# Reviewing a helical minibinder against a GreA/GreB domain protein

The binder covers a mostly helical surface of the target, where small and aliphatic side chains lie among charged ones, and reaches across to a neighbouring patch of strands and loops. The target is a transcription elongation factor GreA/GreB C-terminal domain-containing protein from Bdellovibrionales, and the binder is a 64-residue design that meets it with two helices.

Target sequence: MDKNQVLQTLLAQLHEDFKILKQAALATYEDATHEETKPENKYDTRALEASYLAGAQAQRVSDTSELILFCQNLRIRPQEKVAVGALVTVETTGKKNYFFFLPKGGGITIQDGTEQIQVMTPSSPLGKALLGLSQGDTAEITMSGQKKVYEILAVI

Starting binder: SIEKIIKKLELNAKAAKKRLKEIANLIENNGEPSEEAEKEAKDLKAILAKIKKTLKKLKKEASQ

Predicted structure:
Amino acid sequence: MDKNQVLQTLLAQLHEDFKILKQAALATYEDATHEETKPENKYDTRALEASYLAGAQAQRVSDTSELILFCQNLRIRPQEKVAVGALVTVETTGKKNYFFFLPKGGGITIQDGTEQIQVMTPSSPLGKALLGLSQGDTAEITMSGQKKVYEILAVI
Amino acid sequence: SIEKIIKKLELNAKAAKKRLKEIANLIENNGEPSEEAEKEAKDLKAILAKIKKTLKKLKKEASQ
Repeated sequence: MDKNQVLQTLLAQLHEDFKILKQAALATYEDATHEETKPENKYDTRALEASYLAGAQAQRVSDTSELILFCQNLRIRPQEKVAVGALVTVETTGKKNYFFFLPKGGGITIQDGTEQIQVMTPSSPLGKALLGLSQGDTAEITMSGQKKVYEILAVI
Repeated sequence: SIEKIIKKLELNAKAAKKRLKEIANLIENNGEPSEEAEKEAKDLKAILAKIKKTLKKLKKEASQ
């Protein structure tokens, strides 16, 4: 697994996502604020639906833009401890998971060959538990009332 | 126009679906979801349901 290739795949996905989010946010903002969409037909409820989305979409656009900028300026280098910029392999219950540690974008996934890689933030419950650890270390979190133990197989 | 409104709603639905998938990934791999993530998912599901209903109605009217 090549960290630079993973980063480039993620950047491509983020640019595509940003385009969709920006278009959706601009359309929602126009409907929420534009007087011409209010009065002339049976579609008045669409303006209310658009206003529900406006704030959440603006935040998503901002977060995605910030993540793109961060990734564009990220210098790829070897890392031995889990920190922002690290690609971490963990195992729990015999199944491997791959996390790319970034400041935003938790839950975003990309495909690198046959492997799925998920963005993990340091502020998430699992992210907090993994920070600063190295290959061979273990971390524990509680999920849905059950303890889960993760072993770090690699940090790169 | 009705086609412009349909396009706008389709873009909003697509964005909502993408965010819902991201939240599902957080729940599966990240520990218990925060109250903020659970609320966001609930709000997005409600909004997506309204968009789907409105799209179905508008597409039927546009085909006349």

Every structure here is computed, and every binding outcome is inferred from those models rather than measured. In each trial, a script mutates the template, meaning the best design so far.

## Trial 1: I51->W

With I51->W, the design ranks about the same, so the template stays. In the binder's second helix, both isoleucine and tryptophan rest against target L53. The larger ring shifts the pose without finding another partner.

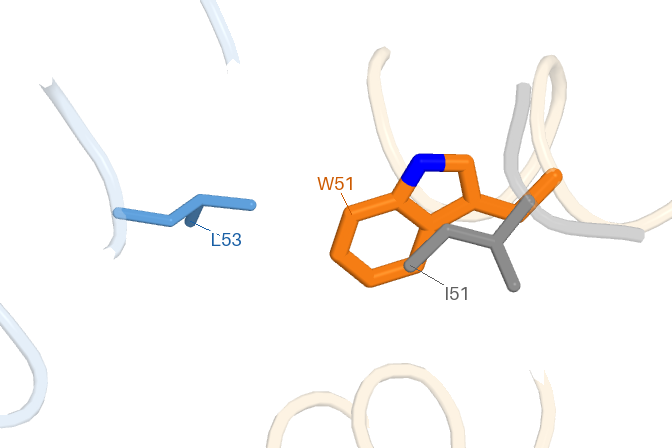
I51->W beside target L53, with the old side chain in gray, the new one in orange and target residues in blue. In every panel, a dashed line is a polar contact in that particular model; only those that persist from model to model count as bonds in the text.

## Trial 2: E32->Q

E32->Q leaves predicted affinity about level and is not kept. This binder loop residue only grazes target P125, M143 and S144. Its charge seems to matter little to the ranking, although the variant cannot be placed reliably.

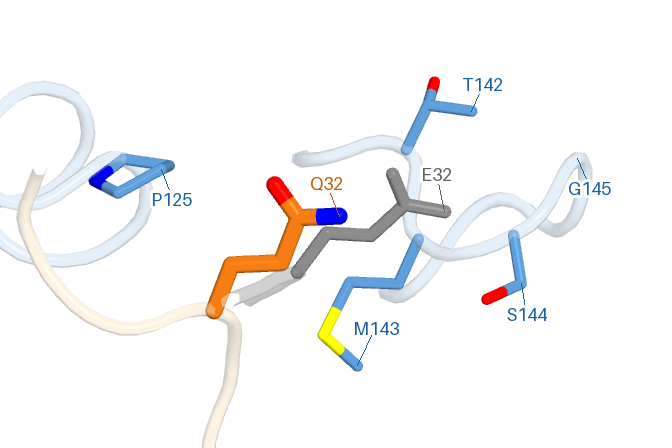
E32->Q near target P125, M143 and S144.

## Trial 3: L11->F/E61->D

The pair L11->F/E61->D ranks worse. In the template, L11 of the first helix lies against target Q23 and A24, while E61 of the second forms a salt bridge with target K42. A shorter acid might not reach that lysine, but the new pose is uncertain and neither mutation is tested alone.

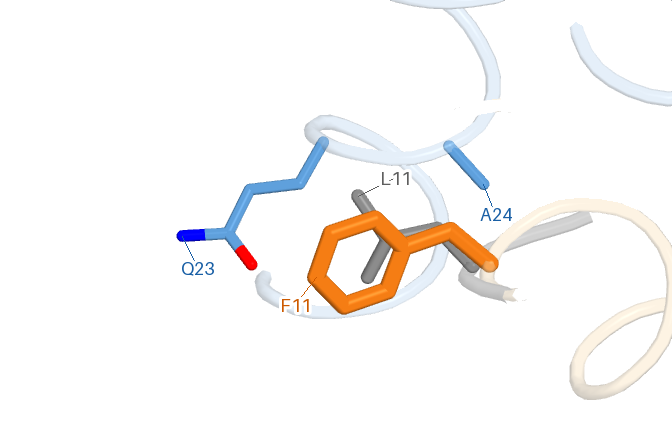
L11->F beside target Q23 and A24.

## Trial 4: N30->K/E32->A

Predicted affinity falls with N30->K/E32->A. Binder N30, at the end of the first helix, brushes target M120, L126, I141 and M143, and E32 follows in the loop. Lysine may suit those nonpolar neighbours poorly, but there is no dependable pose, and the alanine could also contribute.

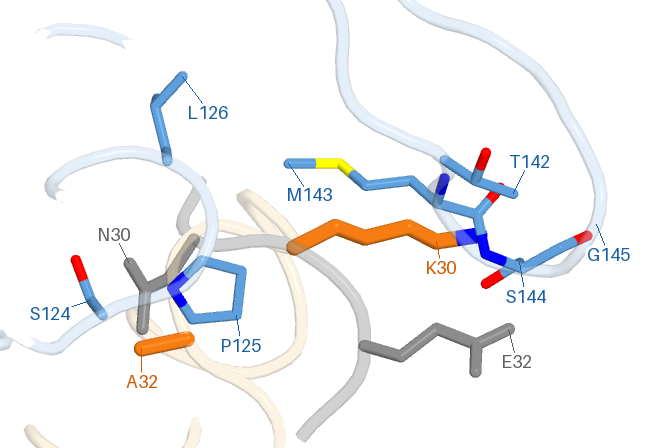
N30->K/E32->A laid onto the template's pose, near target S124, P125, L126 and M143.

## Trial 5: E28->W

The E28->W variant is predicted to bind more weakly. E28, in the binder's first helix, has no consistent partner on the target, and the variant's placement is unresolved. The contacts do not explain this loss.

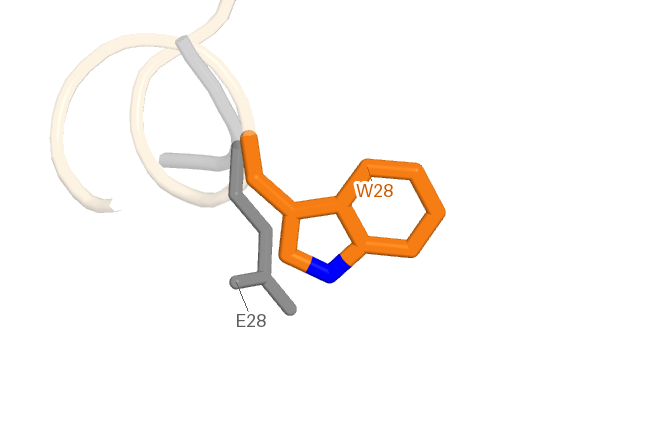
E28->W, with no target residue close enough to draw.

## Trial 6: A15->T

A15->T makes little difference to the ranking and is set aside. The alanine, midway along the binder's first helix, only just reaches target L21. Threonine sits against L21 and hydrogen-bonds to target R60, including through backbone. A small polar residue appears to fit, though its added contacts bring no clear benefit.

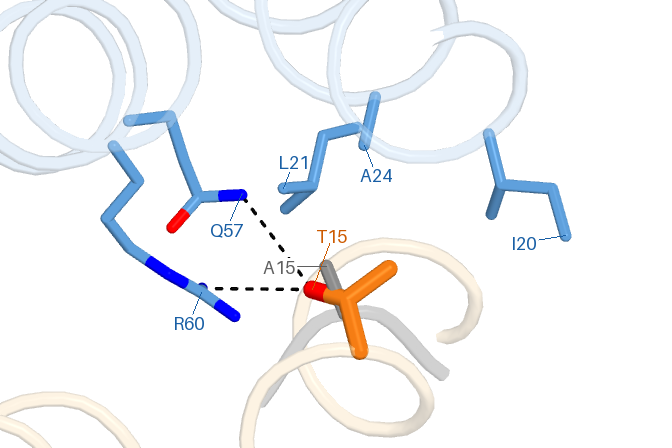
A15->T among target I20, L21, A24, Q57 and R60.

## Trial 7: E40->V/E61->D

With E40->V/E61->D, the design is predicted to bind worse. Both acids belong to the binder's second helix, where E40 skims target R60 and E61 pairs with target K42. No reliable pose emerges. E61->D has now appeared in two unfavorable pairs, which casts suspicion on it without isolating it.

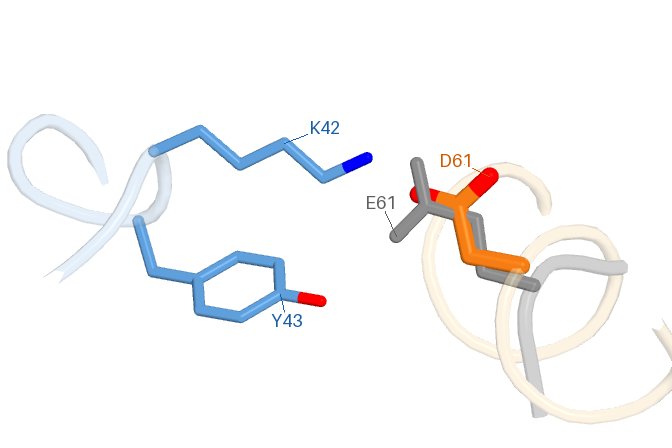
E61->D laid onto the template's pose, beside target K42 and Y43.

## Trial 8: N30->L/E32->R

N30->L/E32->R ranks worse than the template. The original binder residues make only glancing contact around target M120, P125 and M143, and the variant's position is uncertain. Leucine might be expected to suit this patch, but any benefit could be masked by the charge reversal in the binder's loop.

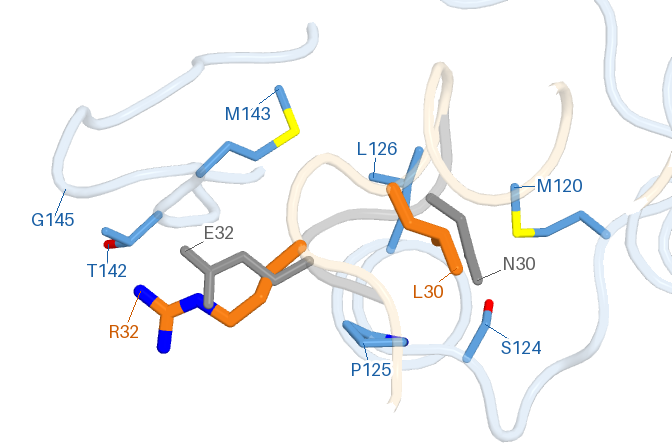
N30->L/E32->R near target M120, P125, L126 and M143.

## Trial 9: K8->Y/N12->L

Predicted affinity holds roughly steady with K8->Y/N12->L, and the template is unchanged. In the binder's first helix, tyrosine keeps K8's contact with target A27 but gives up the salt bridge to target D31. Leucine stays against target A24 and trades N12's hydrogen bonds to target T28 and Q57 for packing against Q57. Elsewhere, binder N30 settles onto target M120. The new packing may simply offset the lost polar bonds.

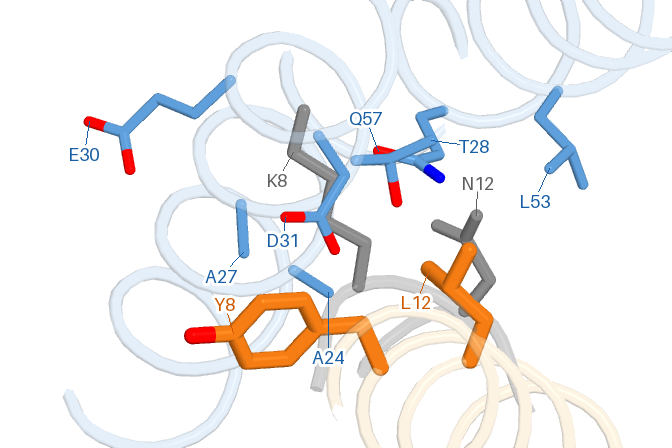
K8->Y/N12->L facing target A24, A27, T28, D31 and Q57.

## Trial 10: R19->D

R19->D lowers predicted affinity. R19, in the binder's first helix, lies against target R60, so an acid might look like the better partner. The variant has no trustworthy pose, however. Aspartate may be too short to replace the packing of the long arginine side chain.

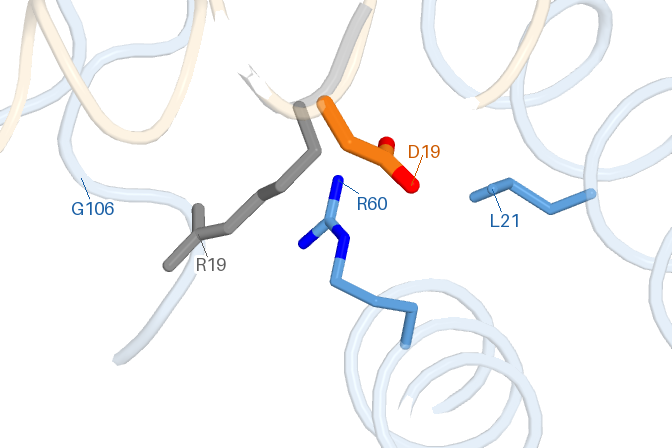
R19->D laid onto the template's pose, near target L21, R60 and G106.

## Trial 11: L11->Y

L11->Y ranks better and becomes the template. Tyrosine meets the same target residues as leucine, Q23 and A24, while the pose shifts. Its ring may cover this stretch of helix more fully, with a hydroxyl suited to a partly exposed edge. Phenylalanine in trial 3 came with E61->D, so that comparison cannot establish a role for the hydroxyl.

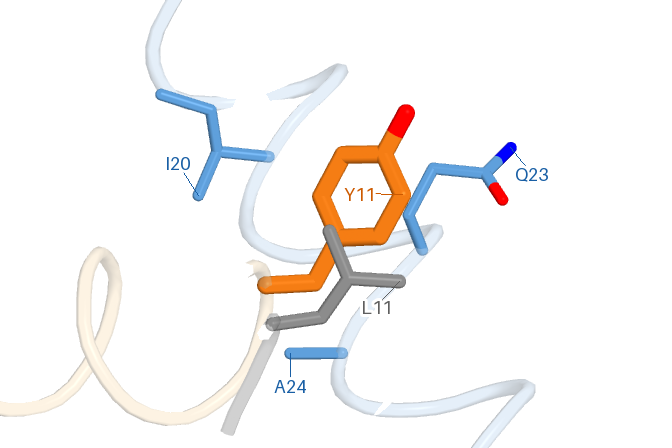
L11->Y beside target I20, Q23 and A24.

## Trial 12: A15->L

Predicted affinity falls sharply with A15->L. In the current template, binder A15 makes a backbone hydrogen bond to target R60, and with leucine the complex no longer models convincingly. Since threonine was tolerated on the earlier template, the likely problem is size: leucine may hold the two proteins apart.

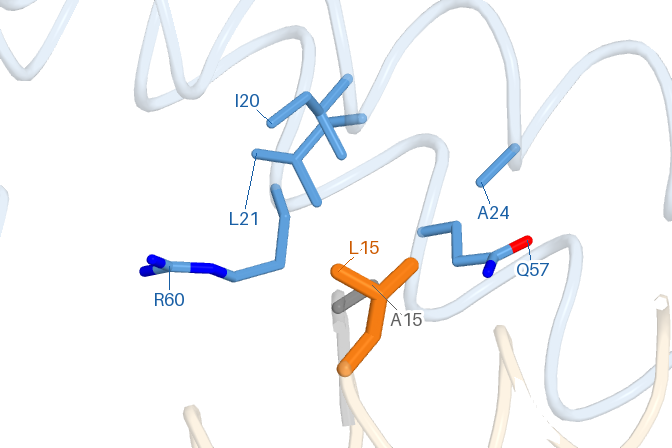
A15->L among target I20, L21, A24, Q57 and R60.

## Trial 13: L26->V

The L26->V variant ranks about level and is not adopted. Leucine, late in the binder's first helix, covers target G106 and G107, which the shorter valine hardly reaches. As the pose shifts, binder R19 gains a hydrogen bond to the backbone of target G106, and binder N25 exchanges its bond to target G107 for one to Q118. Binder K8 loses a salt bridge to target E30 but packs against D31, and binder Y11 leaves target Q23. These changes appear to cancel.

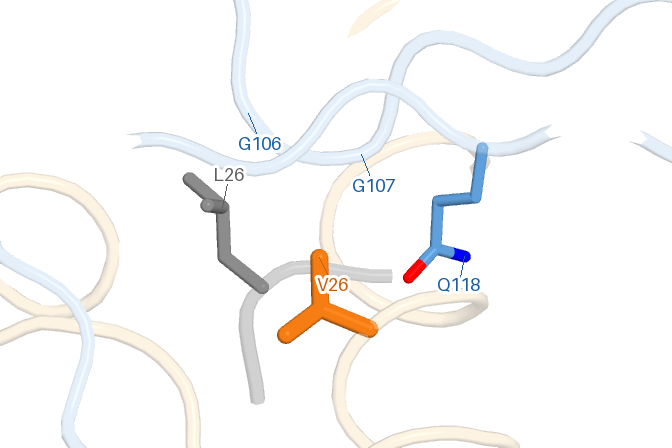
L26->V beside target G106, G107 and Q118.

## Trial 14: N12->K

With N12->K, the design is predicted to bind much more tightly, and it becomes the template. The asparagine touches target A24 and L48 and hydrogen-bonds to T28 and Q57. Lysine instead runs along target A27 and T28 to form a salt bridge with D31.

Binder K8 gives up its own bridge to that acid, binder Y11 gains contact with target I20, and binder L58 and E61 release target Y43. Position 12 may be the better place from which to reach D31, since lysine there supplies both packing and charge. The uncharged leucine, tried alongside K8->Y, brought no such gain.

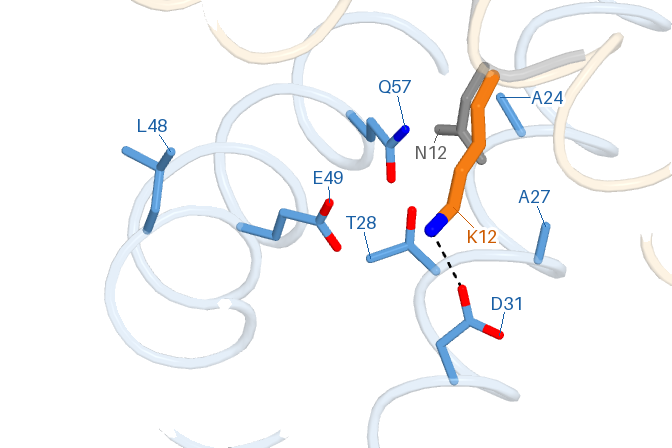
N12->K near target A24, A27, T28, D31 and Q57.

## Trial 15: R19->Y/E28->S

R19->Y/E28->S ranks far worse. Binder R19 leans on target R60 despite their like charges, whereas binder E28 scarcely meets target M143. The variant has no reliable placement. Losing the arginine is a plausible cause, but single mutations at both positions have already ranked worse, so either could contribute.

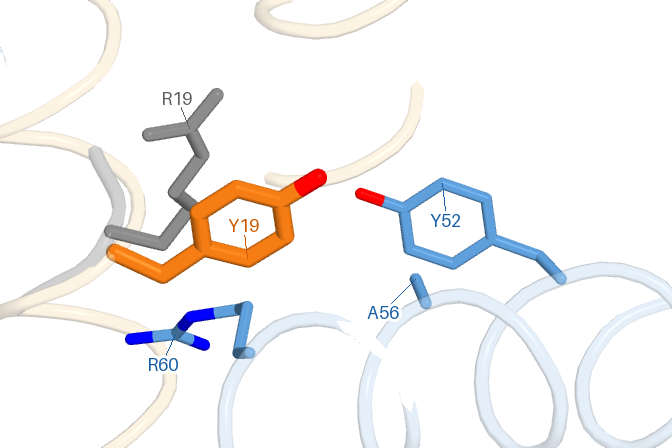
R19->Y laid onto the template's pose, near target Y52, A56 and R60.

## Trial 16: K18->I/N30->D

Predicted affinity rises with K18->I/N30->D, and both mutations are kept. In the binder's first helix, isoleucine gives up K18's salt bridge to target D17 but packs against both D17 and I20. Where N30 only brushes target P125 and M143, aspartate hydrogen-bonds to target Q118, rests against M120 and S124, and forms a backbone-to-backbone hydrogen bond with L126.

Elsewhere, binder Y11 gains packing against target A24, binder N25 loses it against target Q118, and binder E22 comes near the like-charged target D17. Broader nonpolar contact and a better anchored helix end are both plausible reasons for the gain, and the trial cannot separate them.

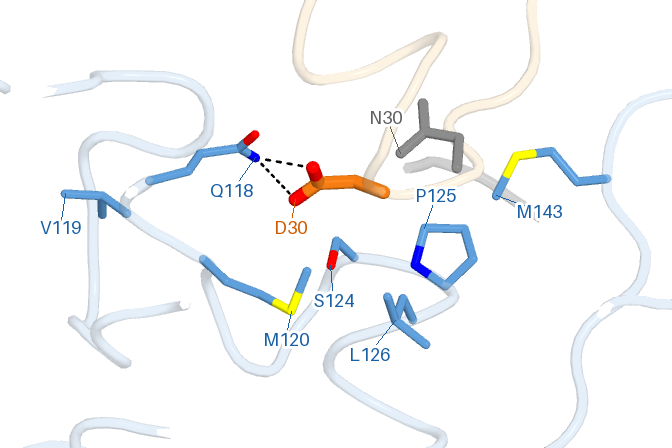
N30->D among target Q118, M120, S124, P125 and L126.

## The resulting design

The best design carries L11->Y/N12->K/K18->I/N30->D. It ranks far better than the start, and its interface is modelled with confidence.

Final binder: SIEKIIKKLEYKAKAAKIRLKEIANLIENDGEPSEEAEKEAKDLKAILAKIKKTLKKLKKEASQ

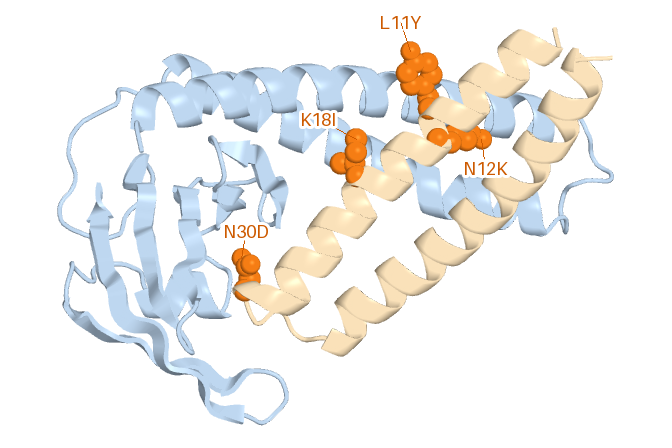
The whole final complex, with the target in pale blue, the binder in pale orange and the side chains of L11->Y/N12->K/K18->I/N30->D as orange spheres.

## What this target wants from a binder

The predictions favor an interface carried by the binder's first helix, with the second contributing D43 and I47 against target Y52. The clearest preferences, each shown by a single mutation, are lysine at binder position 12 to reach target D31 and tyrosine at 11 to cover target I20, Q23 and A24. Isoleucine at 18, against target I20, and aspartate at 30, bonded to target Q118 and L126, are supported only as a pair.

The models also favor a small residue at binder position 15 and retaining R19, even beside target R60. Binder positions 26 and 51 tolerate the hydrophobic replacements tried, without benefit. Avoid leucine-sized bulk at 15, aspartate at 19 and tryptophan at 28. Treat E61->D, R19->Y and lysine or leucine at 30 with caution, since each ranks worse but only in combination with another mutation.